The target is an MmcQ-like protein from Clostridia: MDLQKVRDYFLSKPGTVEDTPFRIPVPVFKVGDKMFGLINIHEPDKESINLKYPKDRIHDLRSVFAEIQPGYHMNKDNWNTVYLDGQLEEDFIFELIDISYDLVFKSLTKKKQKEISEMDI

The starting binder is a nanobody, numbered sequentially along its chain: EVQLVESGGGLVQPGRSLTLSCAASGFTVSRYFMGWYRQAPGKQRELVAAISRRMIGYADSVKGRFTISRDNAKNSIYLQMNSLRPEDTALYYCARIDIYSYNPEYDVWGQGTQVTVSS

All structures and changes in binding described here are computed predictions, not measurements.

## Round 1: M55D+I99R+Y102F

In the binder, Met55 rests on the target's Leu88, Glu89 and Phe92, Ile99 meets its Tyr53 and Phe92, and Tyr102 lies against its Pro54 and Leu103. With M55D+I99R+Y102F, the binder is predicted to associate less readily than the template, the best design so far and here the starting one.

No reliable bound structure emerges. Placing two charges beside Phe92 may be costly, but this round cannot separate the swaps.

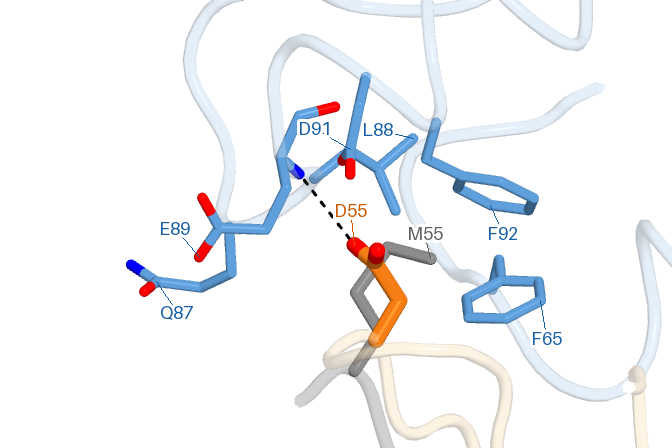
M55D near target Leu88, Glu89 and Phe92, with the old side chain gray, the new one orange and target residues blue. In every panel, a dashed line is a polar contact in that particular model; some don't hold up in repeat predictions, and the text doesn't count them.

## Round 2: G57L

Gly57, in the binder's CDR2 loop, only grazes target Val64 and Phe65. The predicted effect of G57L is to reduce binding sharply, and the variant cannot be placed with confidence. Leucine suits such nonpolar neighbours chemically, so the difficulty may be a lack of room.

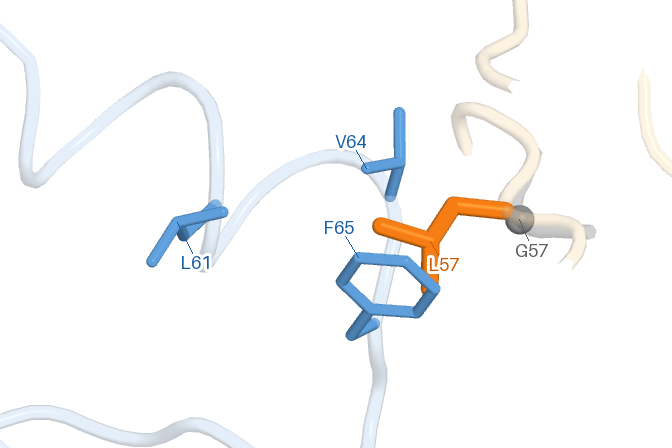
G57L laid onto the template's pose, beside target Leu61, Val64 and Phe65.

## Round 3: N103W

N103W puts a large indole in CDR3, where Asn103 makes only glancing contact with target Arg57. The modelled complex holds together less tightly than the template's. Its geometry is uncertain, and the faint original contact does not explain the loss.

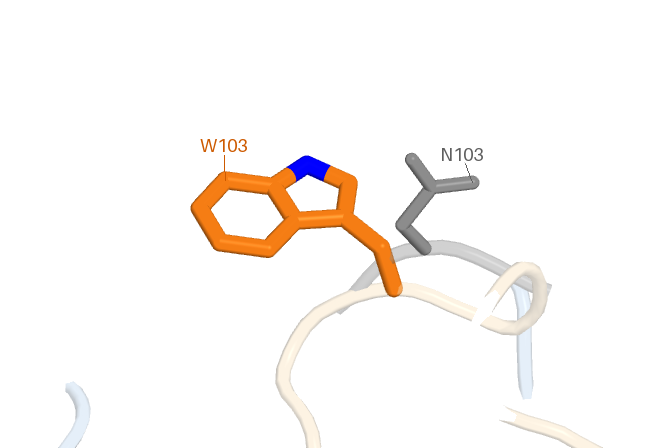
N103W, with no target residue near enough to be drawn.

## Round 4: F33V

Phe33 of CDR1 sits against target Leu61, Phe65 and Phe92. Between F33V and the template, the predicted advantage goes to the template by a wide margin. The variant has no dependable pose. Valine is nonpolar too, but probably too short to span the patch that the ring covers.

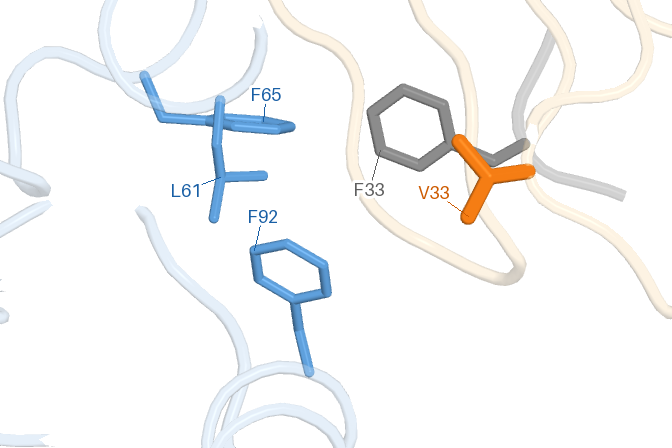
F33V with target Leu61, Phe65 and Phe92.

## Round 5: R53L+R54N+D107Y

The binder's Arg53, Arg54 and Asp107 form salt bridges with target Glu95, Glu89 and Arg57, respectively. Once R53L+R54N+D107Y is in the sequence, affinity is expected to be far lower. New contacts cannot be assigned. Losing three charge pairs is a plausible cause, though they need not matter equally.

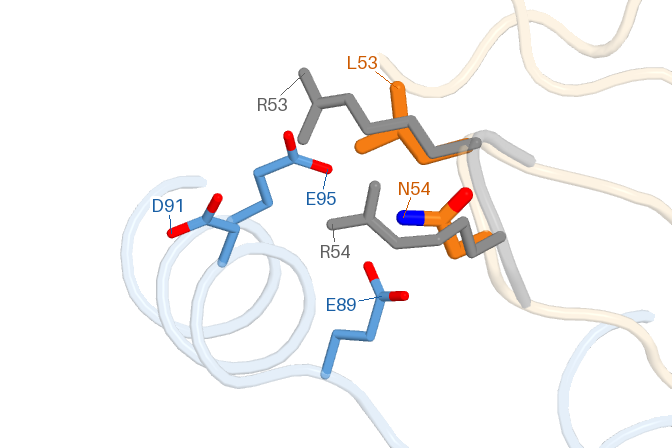
R53L and R54N overlaid on the template's pose, near target Glu89, Asp91 and Glu95.

## Round 6: D107Y

D107Y alone replaces the CDR3 carboxylate that pairs with target Arg57. This variant is predicted to associate far less readily than the template, with no well-defined complex. The swap thus suffices for a large loss even with both CDR2 arginines present, presumably because a neutral phenol cannot balance the charge on Arg57.

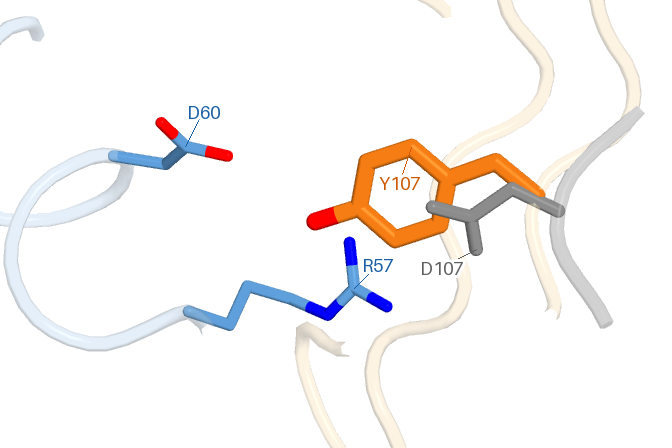
D107Y superimposed on the template's pose, with target Arg57 and Asp60.

## Round 7: M55K

M55K brings a positive charge to the CDR2 position that touches target Leu88, Glu89 and Phe92. Its computed effect is a steep reduction in binding, and the pose is unresolved. Although Glu89 offers an opposite charge, the leucine and phenylalanine probably make poor surroundings for an ammonium group that must shed water.

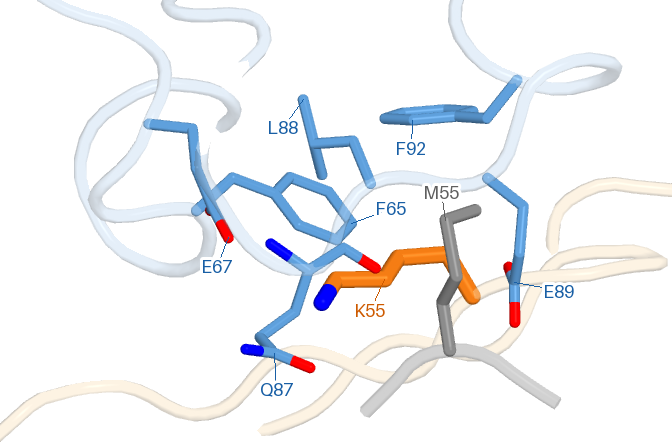
M55K among target Phe65, Leu88, Glu89 and Phe92.

## Round 8: G57N

G57N adds a modest polar side chain where the binder's glycine skims target Val64 and Phe65. The complex is predicted to be much less tight than the template's and has no trustworthy geometry. Since asparagine fares like leucine, polarity seems unlikely to be the deciding factor.

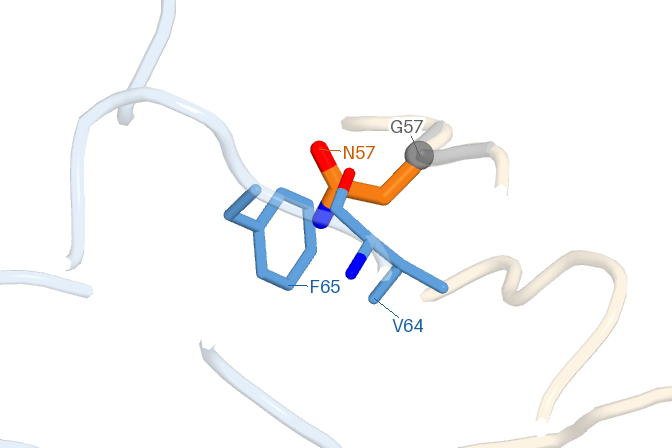
G57N laid onto the template's pose, next to target Val64 and Phe65.

## Round 9: G57M

G57M places a flexible, unbranched chain at the same spot beside target Val64 and Phe65. The computed comparison strongly favors the template, and no convincing pose appears. Three different side chains now share this result, suggesting that the position needs glycine's small size or its backbone freedom.

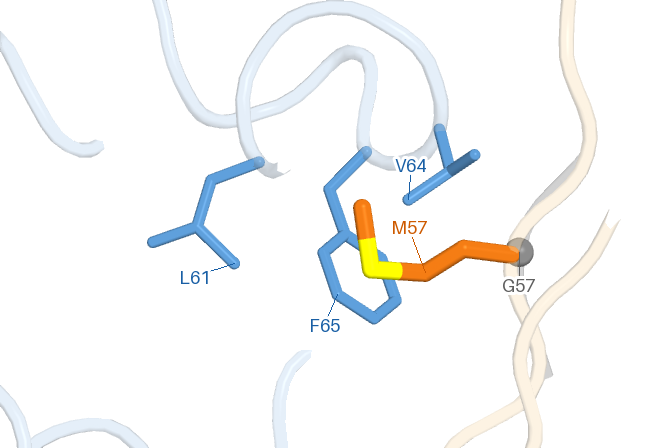
G57M overlaid on the template's pose, with target Leu61, Val64 and Phe65.

## Round 10: M55Y

The binder's Met55 lays a pliable chain across target Leu88, Glu89 and Phe92. With M55Y in place, predicted affinity is far lower, and the new contacts are uncertain. A rigid ring serves no better than lysine, so the site may select for both methionine's shape and its nonpolar character.

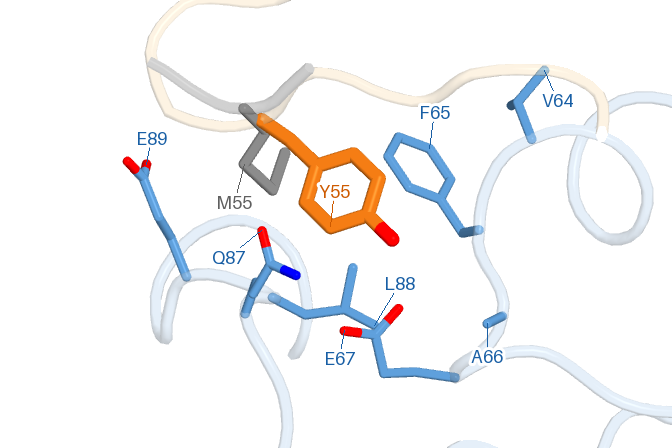
M55Y superimposed on the template's pose, near target Phe65, Gln87, Leu88 and Glu89.

## Round 11: Y102F

Tyr102 of CDR3 leans on target Pro54 and Leu103 and hydrogen-bonds to the Leu103 backbone. The Y102F variant is predicted to associate about as readily as the template, which is retained.

Phe102 keeps both packing partners and also reaches target Lys106. The hydrogen bond disappears, as does the contact between binder Pro104 and target Asp56. The ring appears to matter more than the hydroxyl, which points toward the other two swaps as the cause of the loss in round 1.

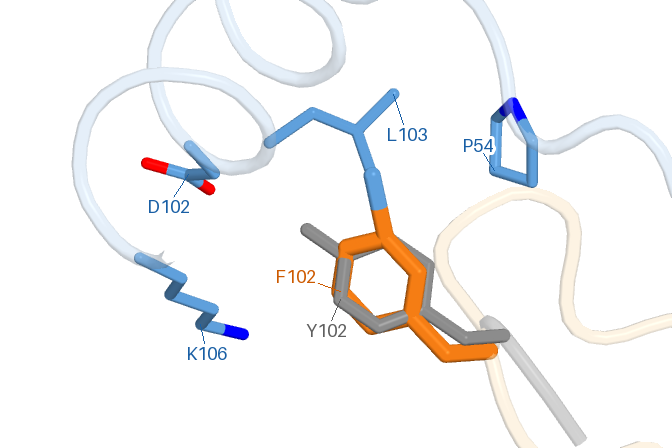
Y102F with target Pro54, Leu103 and Lys106.

## Round 12: D107W

D107W exchanges the binder's acidic partner for target Arg57 for an indole. In the model, this greatly reduces binding and leaves no settled pose. Aromatic rings can stack against arginine, yet neither tryptophan nor tyrosine seems able to stand in for this salt bridge.

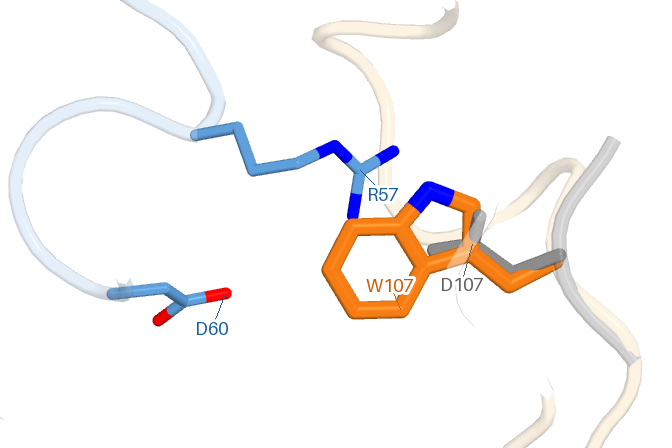
D107W laid onto the template's pose, beside target Arg57 and Asp60.

## Round 13: R53K+I99Y+N103E

Binder Arg53 pairs with target Glu95, and binder Asn103 brushes target Arg57. The binder's Ile99 touches target Phe92 and makes a backbone hydrogen bond to target Tyr53. With R53K+I99Y+N103E, the complex is predicted to be far weaker than the template's.

Its contacts cannot be read reliably. Lysine preserves the charge, so crowding by the new tyrosine is a tempting explanation, but none of these swaps is tested alone.

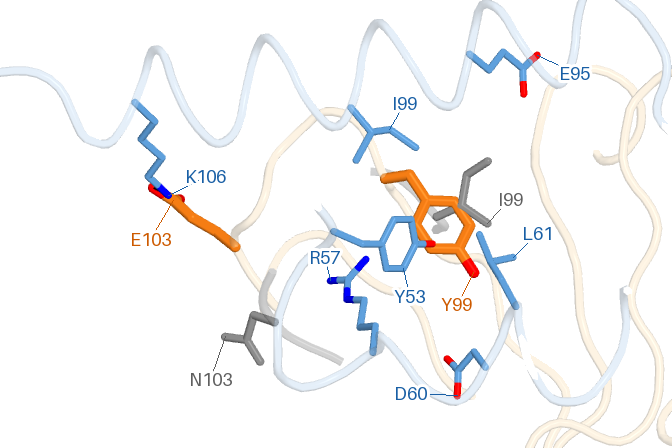
I99Y and N103E with target Tyr53, Arg57, Leu61 and Glu95.

## Round 14: P104R

Pro104 of CDR3 rests against target Asp56. When P104R is set against the template, the predicted advantage lies with the variant, which becomes the new template.

Arg104 hydrogen-bonds to the Asp56 backbone and forms a salt bridge with target Asp60. These gains apparently outweigh its closeness to the like-charged target Arg57. Changes elsewhere may help too: binder Arg53 gains a salt bridge with target Glu89, and binder Met55 reaches target Phe65.

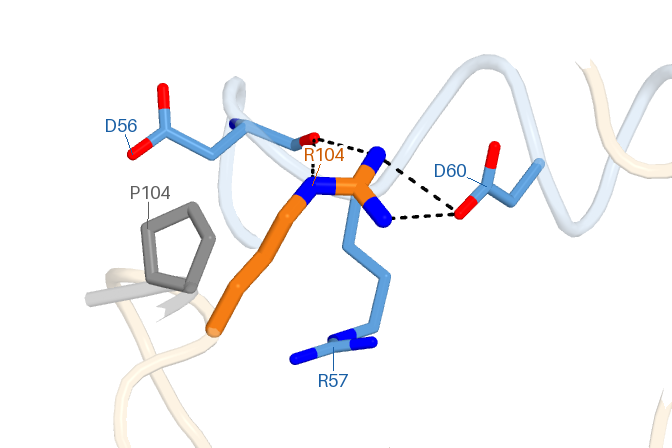
P104R with target Asp56, Arg57 and Asp60.

## Round 15: Y100R

In this template, the binder's Tyr100 lies along target Glu95 and Ile99 and hydrogen-bonds to the glutamate. Once Y100R is added, affinity is expected to be higher, and the swap is carried forward with P104R.

Arg100 still lies against Glu95 and now forms a salt bridge with it, while binder Arg53 loses its bridge to target Glu89. Arginine probably suits this acidic helix because its long chain preserves packing while its tip supplies the opposite charge.

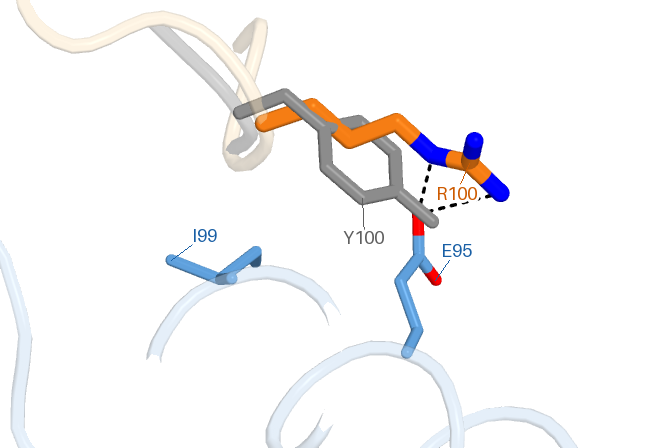
Y100R beside target Glu95 and Ile99.

## Round 16: R100T+Y102L+R104P

The binder's Arg100 and Arg104 pair with target Glu95 and Asp60, and its Tyr102 now contacts target Asp102, Leu103 and Lys106. The R100T+Y102L+R104P variant is predicted to associate far less readily than the template.

No credible pose remains. Removing both newly acquired arginines likely accounts for much of the drop, while the leucine's share is unknown.

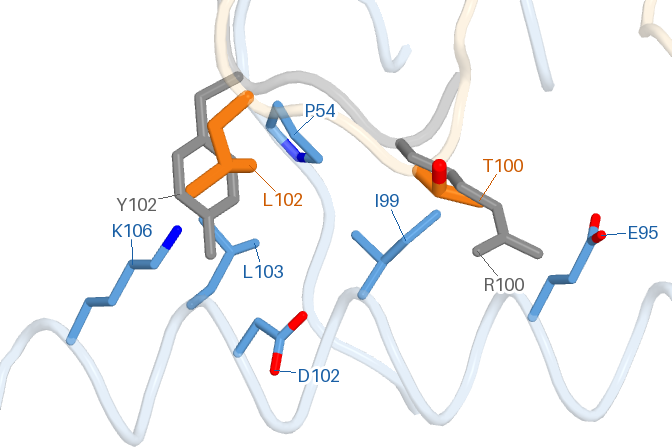
R100T and Y102L with target Pro54, Glu95, Ile99, Leu103 and Lys106.

## Round 17: S52Y+R53S+N103T

Binder Ser52 has no steady partner, and its neighbour Arg53 by now only skirts target Glu89 and Asp91. Binder Asn103 still just brushes target Arg57. The predicted effect of S52Y+R53S+N103T is to improve binding, and all three swaps enter the template.

Tyr52 settles against target Phe92 and Glu95 and hydrogen-bonds to the latter. Ser53 hydrogen-bonds to Glu89, and Thr103 makes a backbone hydrogen bond to Arg57. Binder Tyr102 regains target Pro54, while binder Phe33 gives up Phe92. Turning three loosely engaged positions into definite contacts plausibly explains the gain, though the credit belongs to the set.

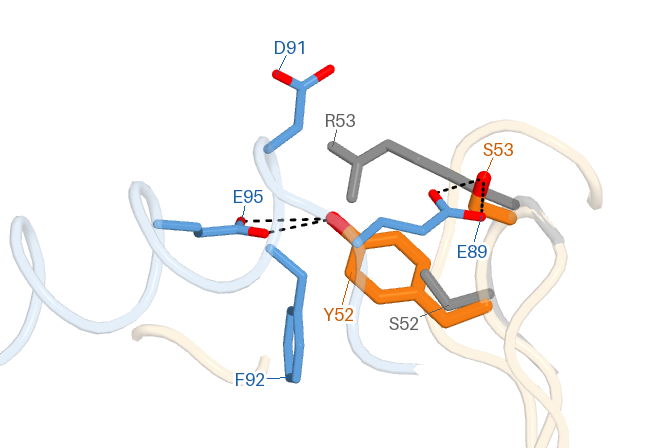
S52Y and R53S with target Glu89, Asp91, Phe92 and Glu95.

## Round 18: I56S+A59F+S101W

The binder's Ile56 and Ser101 make backbone hydrogen bonds to target Gln87 and Arg57, respectively, and its Ala59 lightly touches target Ser63 and Val64. The modelled I56S+A59F+S101W complex is less tight than the template's, so the swaps are dropped.

Both backbone bonds survive and Phe59 rests on Ser63, but binder Met55 loses target Phe65. That may signal a less snug CDR2, although the contacts do not single out a cause.

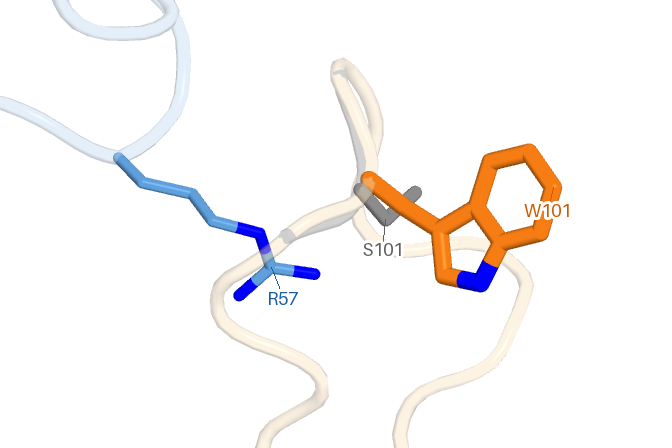
S101W beside target Arg57.

## Round 19: M55V+Y58L+R100Y

Binder Met55 is nestled among target Phe65, Gln87, Leu88, Glu89 and Phe92, and binder Tyr58 shares a main-chain hydrogen bond with target Val64. Binder Arg100 now bridges to both Glu95 and Asp98 of the target. Against M55V+Y58L+R100Y, the template holds a large predicted advantage and stays.

The variant cannot be positioned reliably. Valine probably lacks methionine's reach, and tyrosine undoes the favorable swap of round 15, but the individual costs are not resolved.

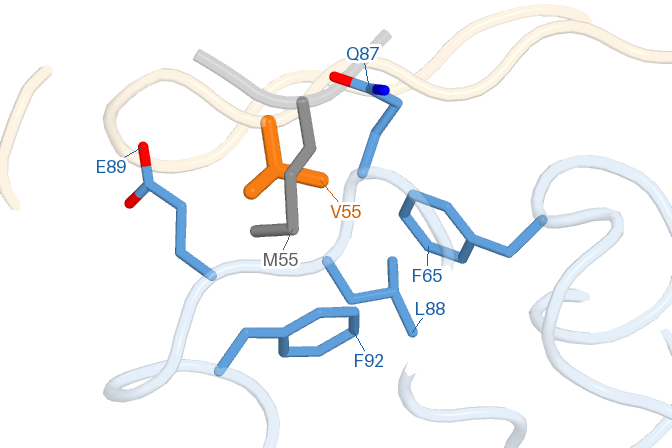
M55V among target Phe65, Gln87, Leu88, Glu89 and Phe92.

## What the predictions favor

The best design is that of round 17, carrying S52Y+R53S+Y100R+N103T+P104R. It is predicted to bind far better than the starting nanobody, through a confidently modelled interface.

Its sequence is: EVQLVESGGGLVQPGRSLTLSCAASGFTVSRYFMGWYRQAPGKQRELVAAIYSRMIGYADSVKGRFTISRDNAKNSIYLQMNSLRPEDTALYYCARIDIRSYTREYDVWGQGTQVTVSS

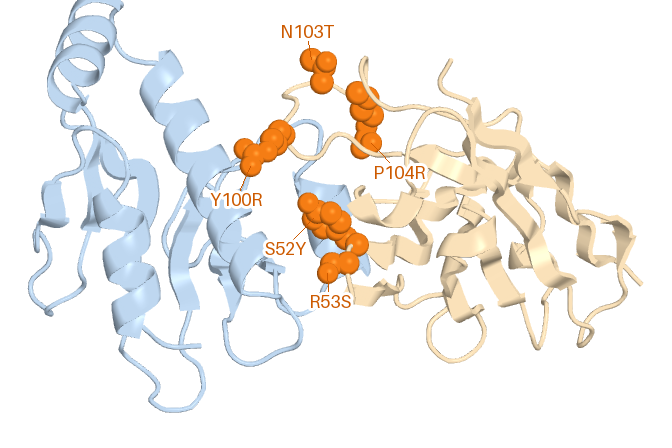
The whole final complex, with the target pale blue, the binder pale orange and the side chains that differ from the start as orange spheres.

The predictions favor a binder that covers the target's nonpolar patch of Leu61, Phe65, Leu88 and Phe92 with well-fitted side chains: an aromatic ring at binder position 33, methionine at 55 and, on evidence from combined swaps only, tyrosine at 52 and isoleucine at 99. At binder position 102, tyrosine and phenylalanine serve about equally against target Pro54 and Leu103.

Around this patch, they favor complementary charges: aspartate at binder position 107 for target Arg57, arginine at 104 for target Asp60, and arginine at 100 for target Glu95 and Asp98. The binder's framework residues Tyr37 and Leu47 also contact Asp60, though neither is varied.

The changes to avoid, by these predictions, are adding a side chain at binder Gly57, shrinking Phe33, putting a charge or a ring in place of Met55, and trading Asp107 for an aromatic residue.